The target is a bacterial protein containing a HigA2-like helix-turn-helix domain, and the sequence used here may represent just one domain of it.

Target sequence: MLALAHKIQEAIDRGVVQDQAEAARRLGVSRARLTQLLDLTLLAPGIQEELLFLEAVGGVEGVSERAVRPVVKHERWEEQRLEWTRIKR

The binding site is mostly helical and mixes charged side chains with hydrophobic ones. A 90-residue minibinder meets it mainly through two helices.

Starting binder: QSRPLTELEIEQIREVLEYLIEKKKKYEKLIEKIEEEIGGEVGEILAEAVRKKLATLIKITLRVLRRALKPRGLSPEDAQEIVDAVEAAV

A model of the two together, with the target as the first chain:
Amino acid sequence: MLALAHKIQEAIDRGVVQDQAEAARRLGVSRARLTQLLDLTLLAPGIQEELLFLEAVGGVEGVSERAVRPVVKHERWEEQRLEWTRIKR
Amino acid sequence: QSRPLTELEIEQIREVLEYLIEKKKKYEKLIEKIEEEIGGEVGEILAEAVRKKLATLIKITLRVLRRALKPRGLSPEDAQEIVDAVEAAV
């Protein structure tokens, strides 16, 4: 999930994929779904590090995208960390 | 034309810089421990794996910063310049 989001963004940044629309087409997902996935990269760096670790050891049973959606809505990373702490309990 | 950075942008730049400096310190200390306590070919393989993890973490975190700066109206060139400066400082 998050690891995939970073691989996609890297491909766009390097020019391997022209833009998000092309990435969505190649993945067989909607533009809206791709945007949701890439929005996970707006999480604070420490939160992303934790999620990448959970994905590596837990596979698909890590923290769900639905659970982190309230966290990513906060523009300030400090507020994201407070919400993240509440969710992890 | 460039504009003054907002308080949020300054905060996020500072947070990324502090985060990466601390992570680099932690990973470099781990590499030293691996080389001293394990050593040999196995120690070299493990140290290199840790170096690659650090490089990946830095790359990802700089991408996070660039993406955080982009929606706020900075030009792509200005955002990249900031990211490059943070990378150089780390």

All structures and outcomes here come from computed predictions, not from measurements. Each round compares a variant with the running best, initially the starting binder, and its changes are carried forward only if it ranks higher. Residues belong to the binder unless identified as the target's.

## Round 1: L57Y+R67K

Both positions lie on helix 2. L57 grazes target E49, while R67 forms a salt bridge with target D39, hydrogen-bonds to target T41 and rests against target L42. L57Y+R67K renders the binder less potent in predicted binding. No reliable bound structure emerges, so the cost of a bulkier residue at 57 cannot be separated from that of losing arginine's branched tip.

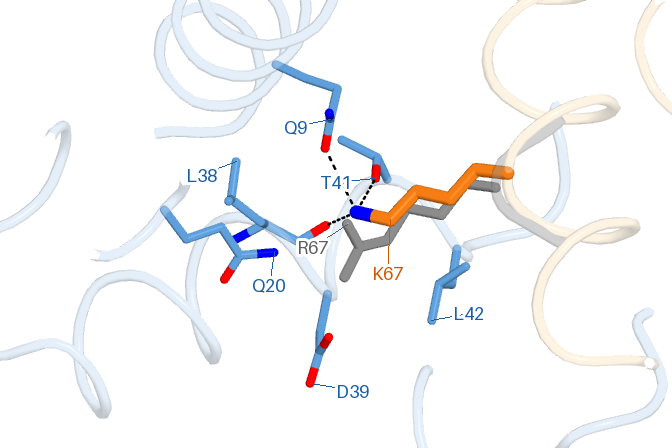
R67K near target D39, T41 and L42, with the old side chain gray, the new one orange and target residues blue. Dashes in these pictures mark polar contacts in a single prediction; the text counts only contacts that most of the models share.

## Round 2: R67M+R72A

Here R67 changes together with R72, a loop residue that lies against target E75 and pairs with its charge. Predicted binding moves downward. The variant cannot be placed with confidence, but removing two positive charges that face target carboxylates is a plausible cause.

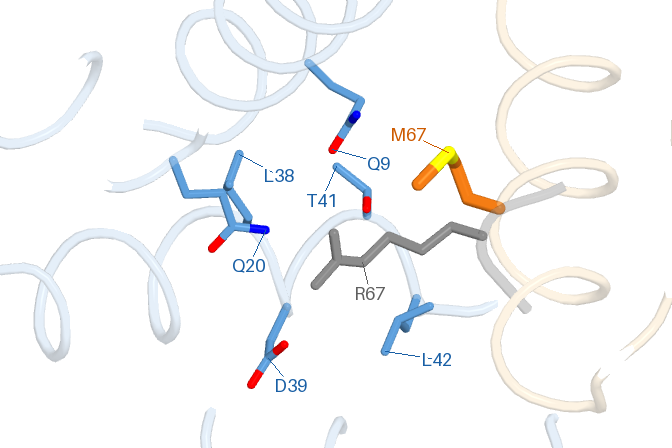
R67M beside target D39, T41 and L42.

## Round 3: K59G+V64F

On helix 2, K59 only brushes target E10, whereas V64 nestles against target P45 and W77. K59G+V64F is worth a look because it is predicted to impair binding. The new contacts are uncertain. Phenylalanine may be too large for valine's space, and glycine may loosen the helix.

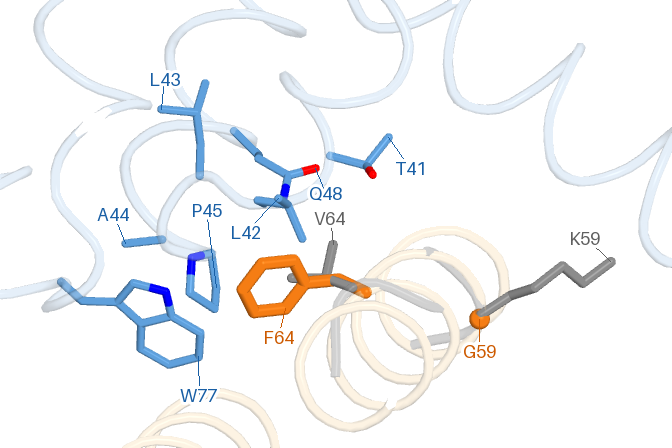
The V64F+K59G changes, viewed near target P45, Q48 and W77.

## Round 4: R63K+R72L

R63 on helix 2 hydrogen-bonds to target H6, touches target Q9 and forms a salt bridge with target E10. R72 pairs with target E75. On assessment, the variant is predicted to underperform the running best by a wide margin. There is no trustworthy pose to inspect, although leucine cannot keep the loop's salt bridge, which may contribute.

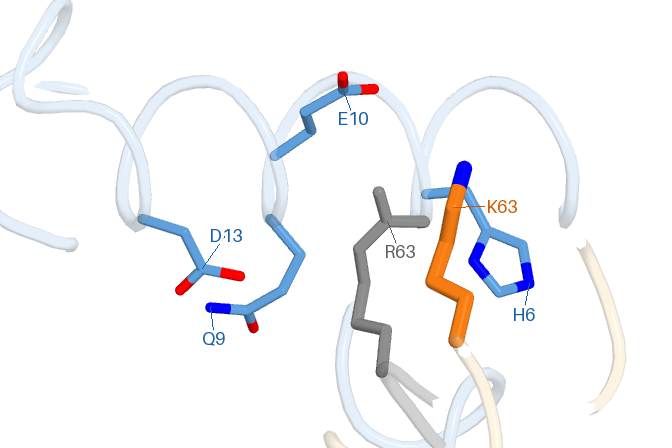
R63K with target H6, Q9, E10 and D13.

## Round 5: L8E+I60R

L8 on helix 1 leans on target E75 and R76, and I60 on helix 2 leans on target H6. The L8E+I60R variant is predicted to bind more weakly than the running best. Its placement is unresolved. Both changes put charges where hydrocarbon packed, and E8 might also repel target E75.

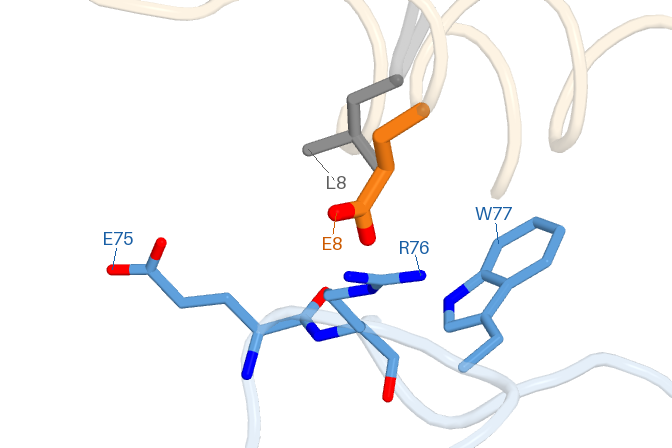
L8E next to target E75, R76 and W77.

## Round 6: Y19F+K53F

Y19 on helix 1 covers target P45 and G46 and hydrogen-bonds to target E49. K53 on helix 2 has no steady partner. Y19F+K53F makes the binder more potent in predicted binding, and both changes are carried forward.

F19 lies against target P45, G46 and E49, while binder F53 reaches the target's E49, L52 and F53. Nearby, K23 gains packing and Y27 a hydrogen bond with target E49, and T56 meets target L52. However, R63 loses its contacts with target H6 and Q9, and R67 its salt bridge with target D39. The broader hydrophobic contact probably outweighs these losses, though neither change can be credited alone.

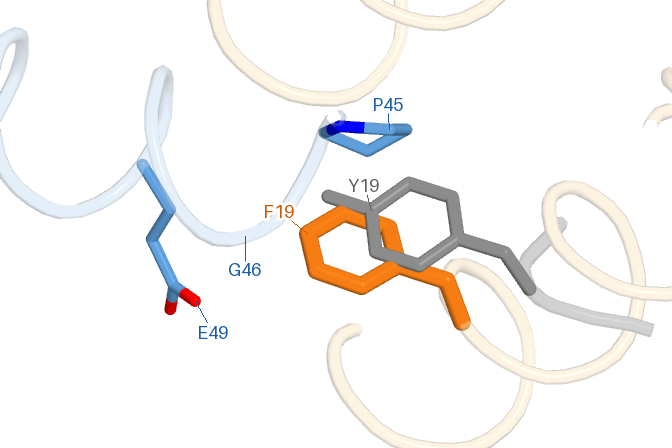
Y19F alongside target P45, G46 and E49.

## Round 7: E7D+E11K

E7 and E11 on helix 1 both form salt bridges with target R76, although E11 also sits near the like charge of target E78. The predicted direction of binding is downward. D7 has no lasting contact, K11 pairs with target E78, and L8 slips off target E75. R63 regains its hydrogen bond to target H6, but the gains apparently do not repay the lost pairing with target R76.

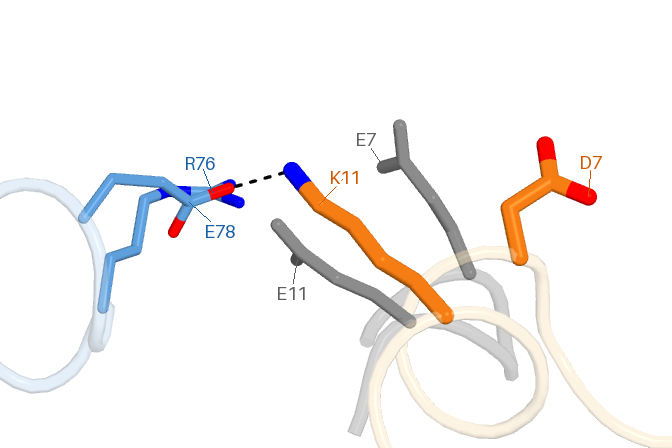
E11K+E7D with target R76 and E78.

## Round 8: K23H+R67H

K23 on helix 1 packs against target E49 and forms a salt bridge with it. R67 now rests on target Q9. The pair merits attention because it weakens predicted binding. H23 hydrogen-bonds to target E49, whose salt bridge passes to K26, and H67 keeps target Q9 while adding a hydrogen bond to target D13. These contacts do not readily explain the decline.

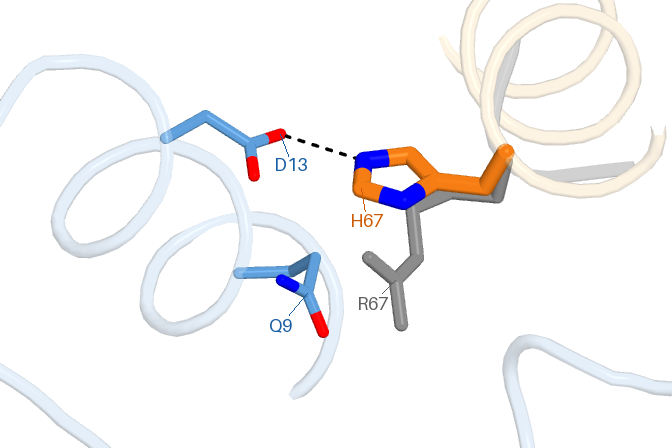
R67H beside target Q9 and D13.

## Round 9: R63N+V64T

R63 lies against target E10 in a salt bridge, and V64 touches target W77. Once assessed, R63N+V64T is predicted to outperform the running best, and it takes over that role.

N63 only skims target H6 and E10. T64 keeps the contact with target W77 and adds a hydrogen bond to target Q48, while Q12 gains one to the backbone of target E75. Threonine offers a hydroxyl within a valine-like shape, which plausibly suits this partly polar spot, although its effect is not isolated.

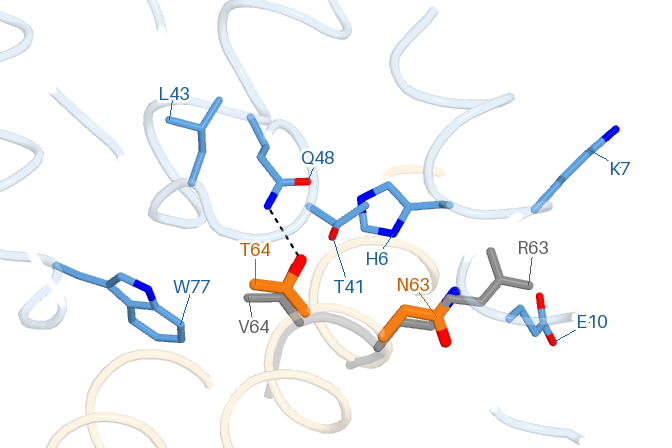
V64T+R63N among target H6, E10, Q48 and W77.

## Round 10: Q12M+N63Y

Q12 on helix 1 hydrogen-bonds to the backbone of target E75 and lies against target W77. N63 hardly reaches target H6 and E10. The variant is expected to show weaker binding than the running best. M12 retains the packing but not the hydrogen bond, and Y63 settles against target H6 and E10. The lost bond may be worth more than the added aromatic contact.

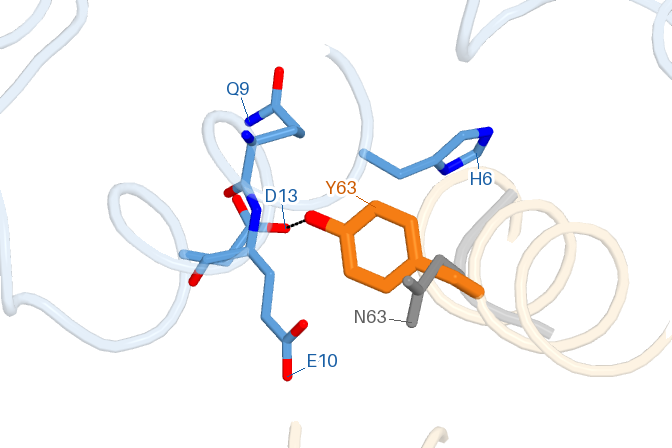
N63Y near target H6 and E10.

## Round 11: L8I+R67E

L8 contacts target E75 and R76. R67 now hydrogen-bonds to the target's Q9, T41 and L38 backbone, and packs against its Q9 and L42. L8I+R67E leaves the binder less potent in modelled binding.

I8 retains only target E75, and Q12 loses its backbone hydrogen bond. E67 still touches target Q9 but gives up arginine's hydrogen bonds and brings a negative charge near target D13. Repulsion and lost contacts probably both contribute.

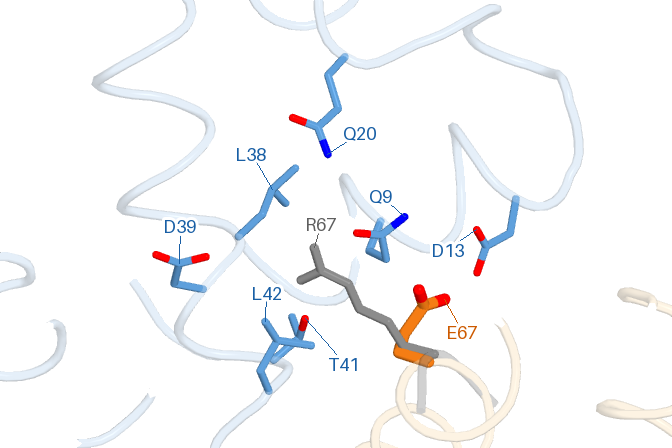
R67E with target Q9, D13, L38, T41 and L42.

## Round 12: F53L+R66L

Binder F53 sits against the target's L52 and F53, while R66, farther along helix 2, just reaches target D13. Computed binding shifts downward. L53 touches only target F53, L66 has no stable partner, and R67 loses its bond to the backbone of target L38. Leucine may be too small to span the patch that the aromatic ring covers.

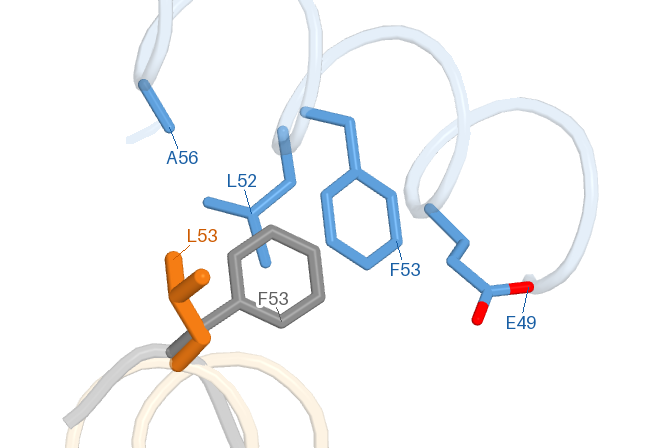
Binder change F53L facing the target's E49, L52, F53 and A56.

## Round 13: K23M+R67Y

K23 makes its salt bridge with target E49, and R67 its hydrogen bonds to target Q9, L38 and T41. K23M+R67Y is instructive because it leaves predicted binding about the same, so the running best stays in place.

M23 rests against target E49 and Y67 against target Q9. Their predecessors' polar bonds disappear, as does the backbone bond made by Q12. New salt bridges from K26 to target E49 and from R66 to target D13 may compensate.

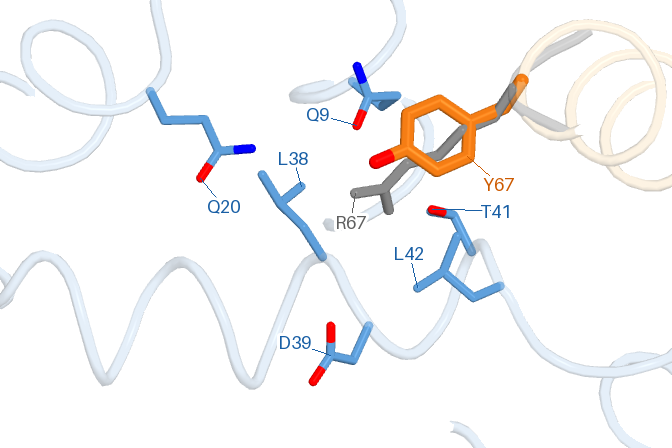
R67Y near target Q9, L38, T41 and L42.

## Round 14: Q1S+I60H

Q1, at the start of the chain, makes no steady contact. I60 packs against target L2 and H6. In the computed assessment, Q1S+I60H outperforms the running best, and both changes are kept.

S1 likewise has no partner. H60 lies against target H6, and T64 gains a hydrogen bond to the backbone of target T41. Histidine may let helix 2 seat more favorably, but the two changes are not tested separately.

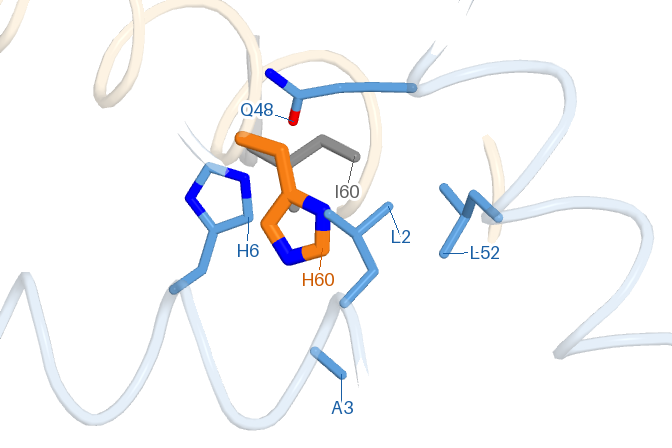
I60H among target L2, H6, Q48 and L52.

## Round 15: V16M+K23A

On helix 1, V16 touches target W77 and K23 pairs with target E49. This variant is expected to bind less tightly than the running best. M16 reaches target P45 as well as target W77, but T64 loses contact with that tryptophan. A23 has no steady partner, leaving K26 and Y27 to make new contacts with target E49. Crowding by methionine, the loss of a long side chain at 23, or both could be responsible.

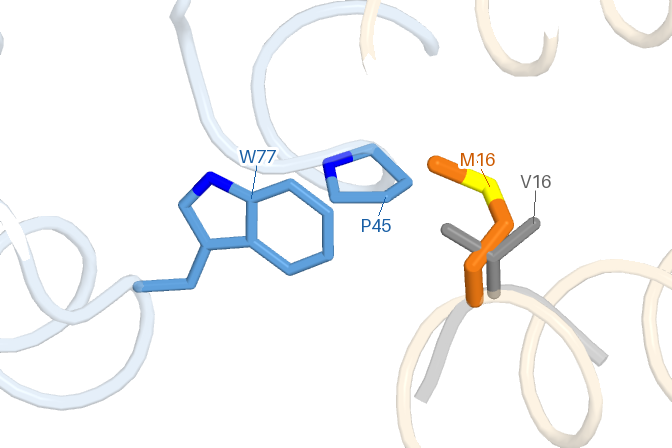
V16M beside target P45 and W77.

## Round 16: R14E+R72Q

R14 on helix 1 has no consistent target contact, while R72 forms the loop's salt bridge with target E75. The effect on predicted binding is downward. Neither new residue engages the target steadily, and Q12 loses its bond to the backbone of target E75. A weaker hold on that glutamate is the likely reason, consistent with the variants containing R72A and R72L.

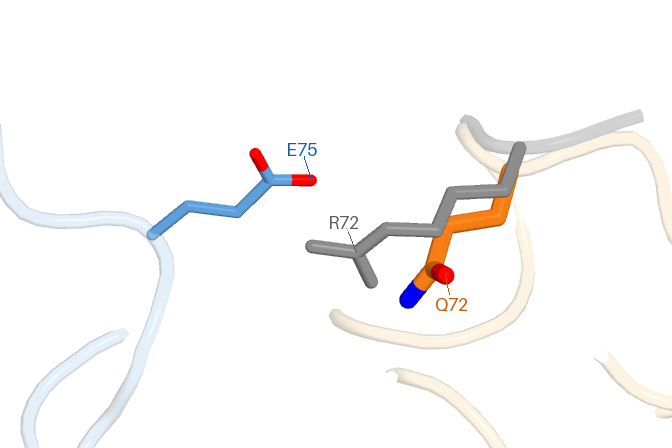
R72Q with target E75.

## Round 17: F19N+K59R

F19 covers target P45, G46 and E49, and K59 now forms a salt bridge with target E10. F19N+K59R deserves a look because it is predicted to impair binding. R59 preserves the salt bridge, whereas N19 scarcely reaches target P45 and G46. Losing the ring's broad packing surface is the more likely cause.

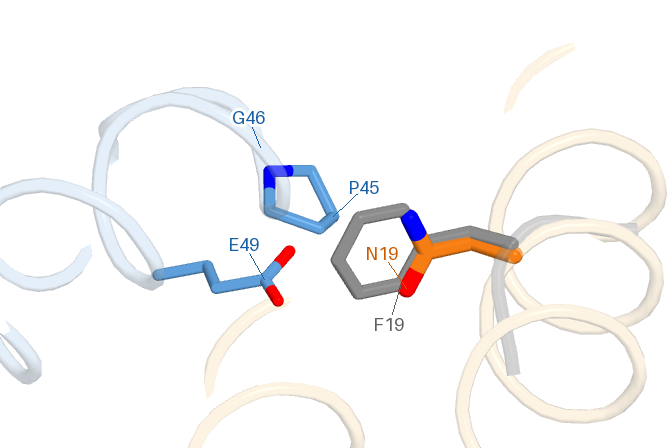
F19N next to target P45, G46 and E49.

## The final design

The best design overall comes from round 14 and carries Q1S+Y19F+K53F+I60H+R63N+V64T. It ranks far above the starting binder, and its interface is predicted with confidence.

Final binder: SSRPLTELEIEQIREVLEFLIEKKKKYEKLIEKIEEEIGGEVGEILAEAVRKFLATLIKHTLNTLRRALKPRGLSPEDAQEIVDAVEAAV

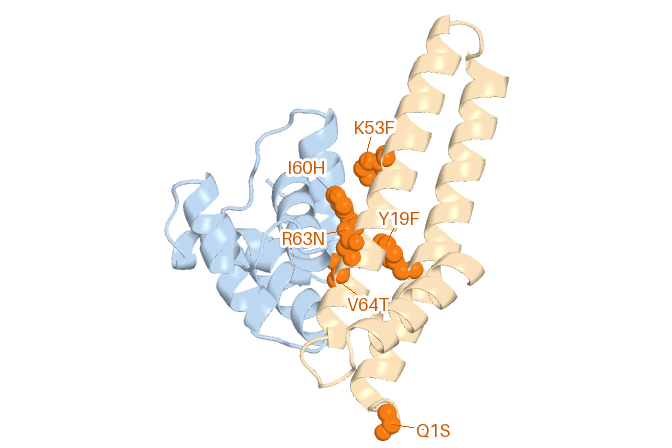
The whole final complex, with the target pale blue, the binder pale orange and side chains that differ from the start as orange spheres.

## What the target wants from a binder

The predictions favor aromatic rings at binder positions 19 and 53, one over target P45 and G46 and the other over target L52 and F53. Target E49 is flanked by Y27, L57 and a long side chain at 23. On helix 2, they favor histidine at 60 against target H6, and a compact threonine at 64 that touches target W77 while hydrogen-bonding to target Q48 and the target's T41 backbone. Asparagine suffices at 63.

Around the target's E75 to R81 stretch, the favored arrangement uses L8 and V16 for packing, Q12 for a backbone hydrogen bond, E11 and E15 opposite target R76 and R81, and R72 opposite target E75. K59, R66 and K70 complement the target's acidic E10 and D13. Arginine suits position 67, although tyrosine is tolerated alongside K23M.

The predictions argue against smaller residues at 19 and 53, extra bulk at 16 or 64, acidic residues at 8 or 67, and removal of the salt bridges to target E75 and R76. Because every variant changes two positions, each of these preferences remains an inference.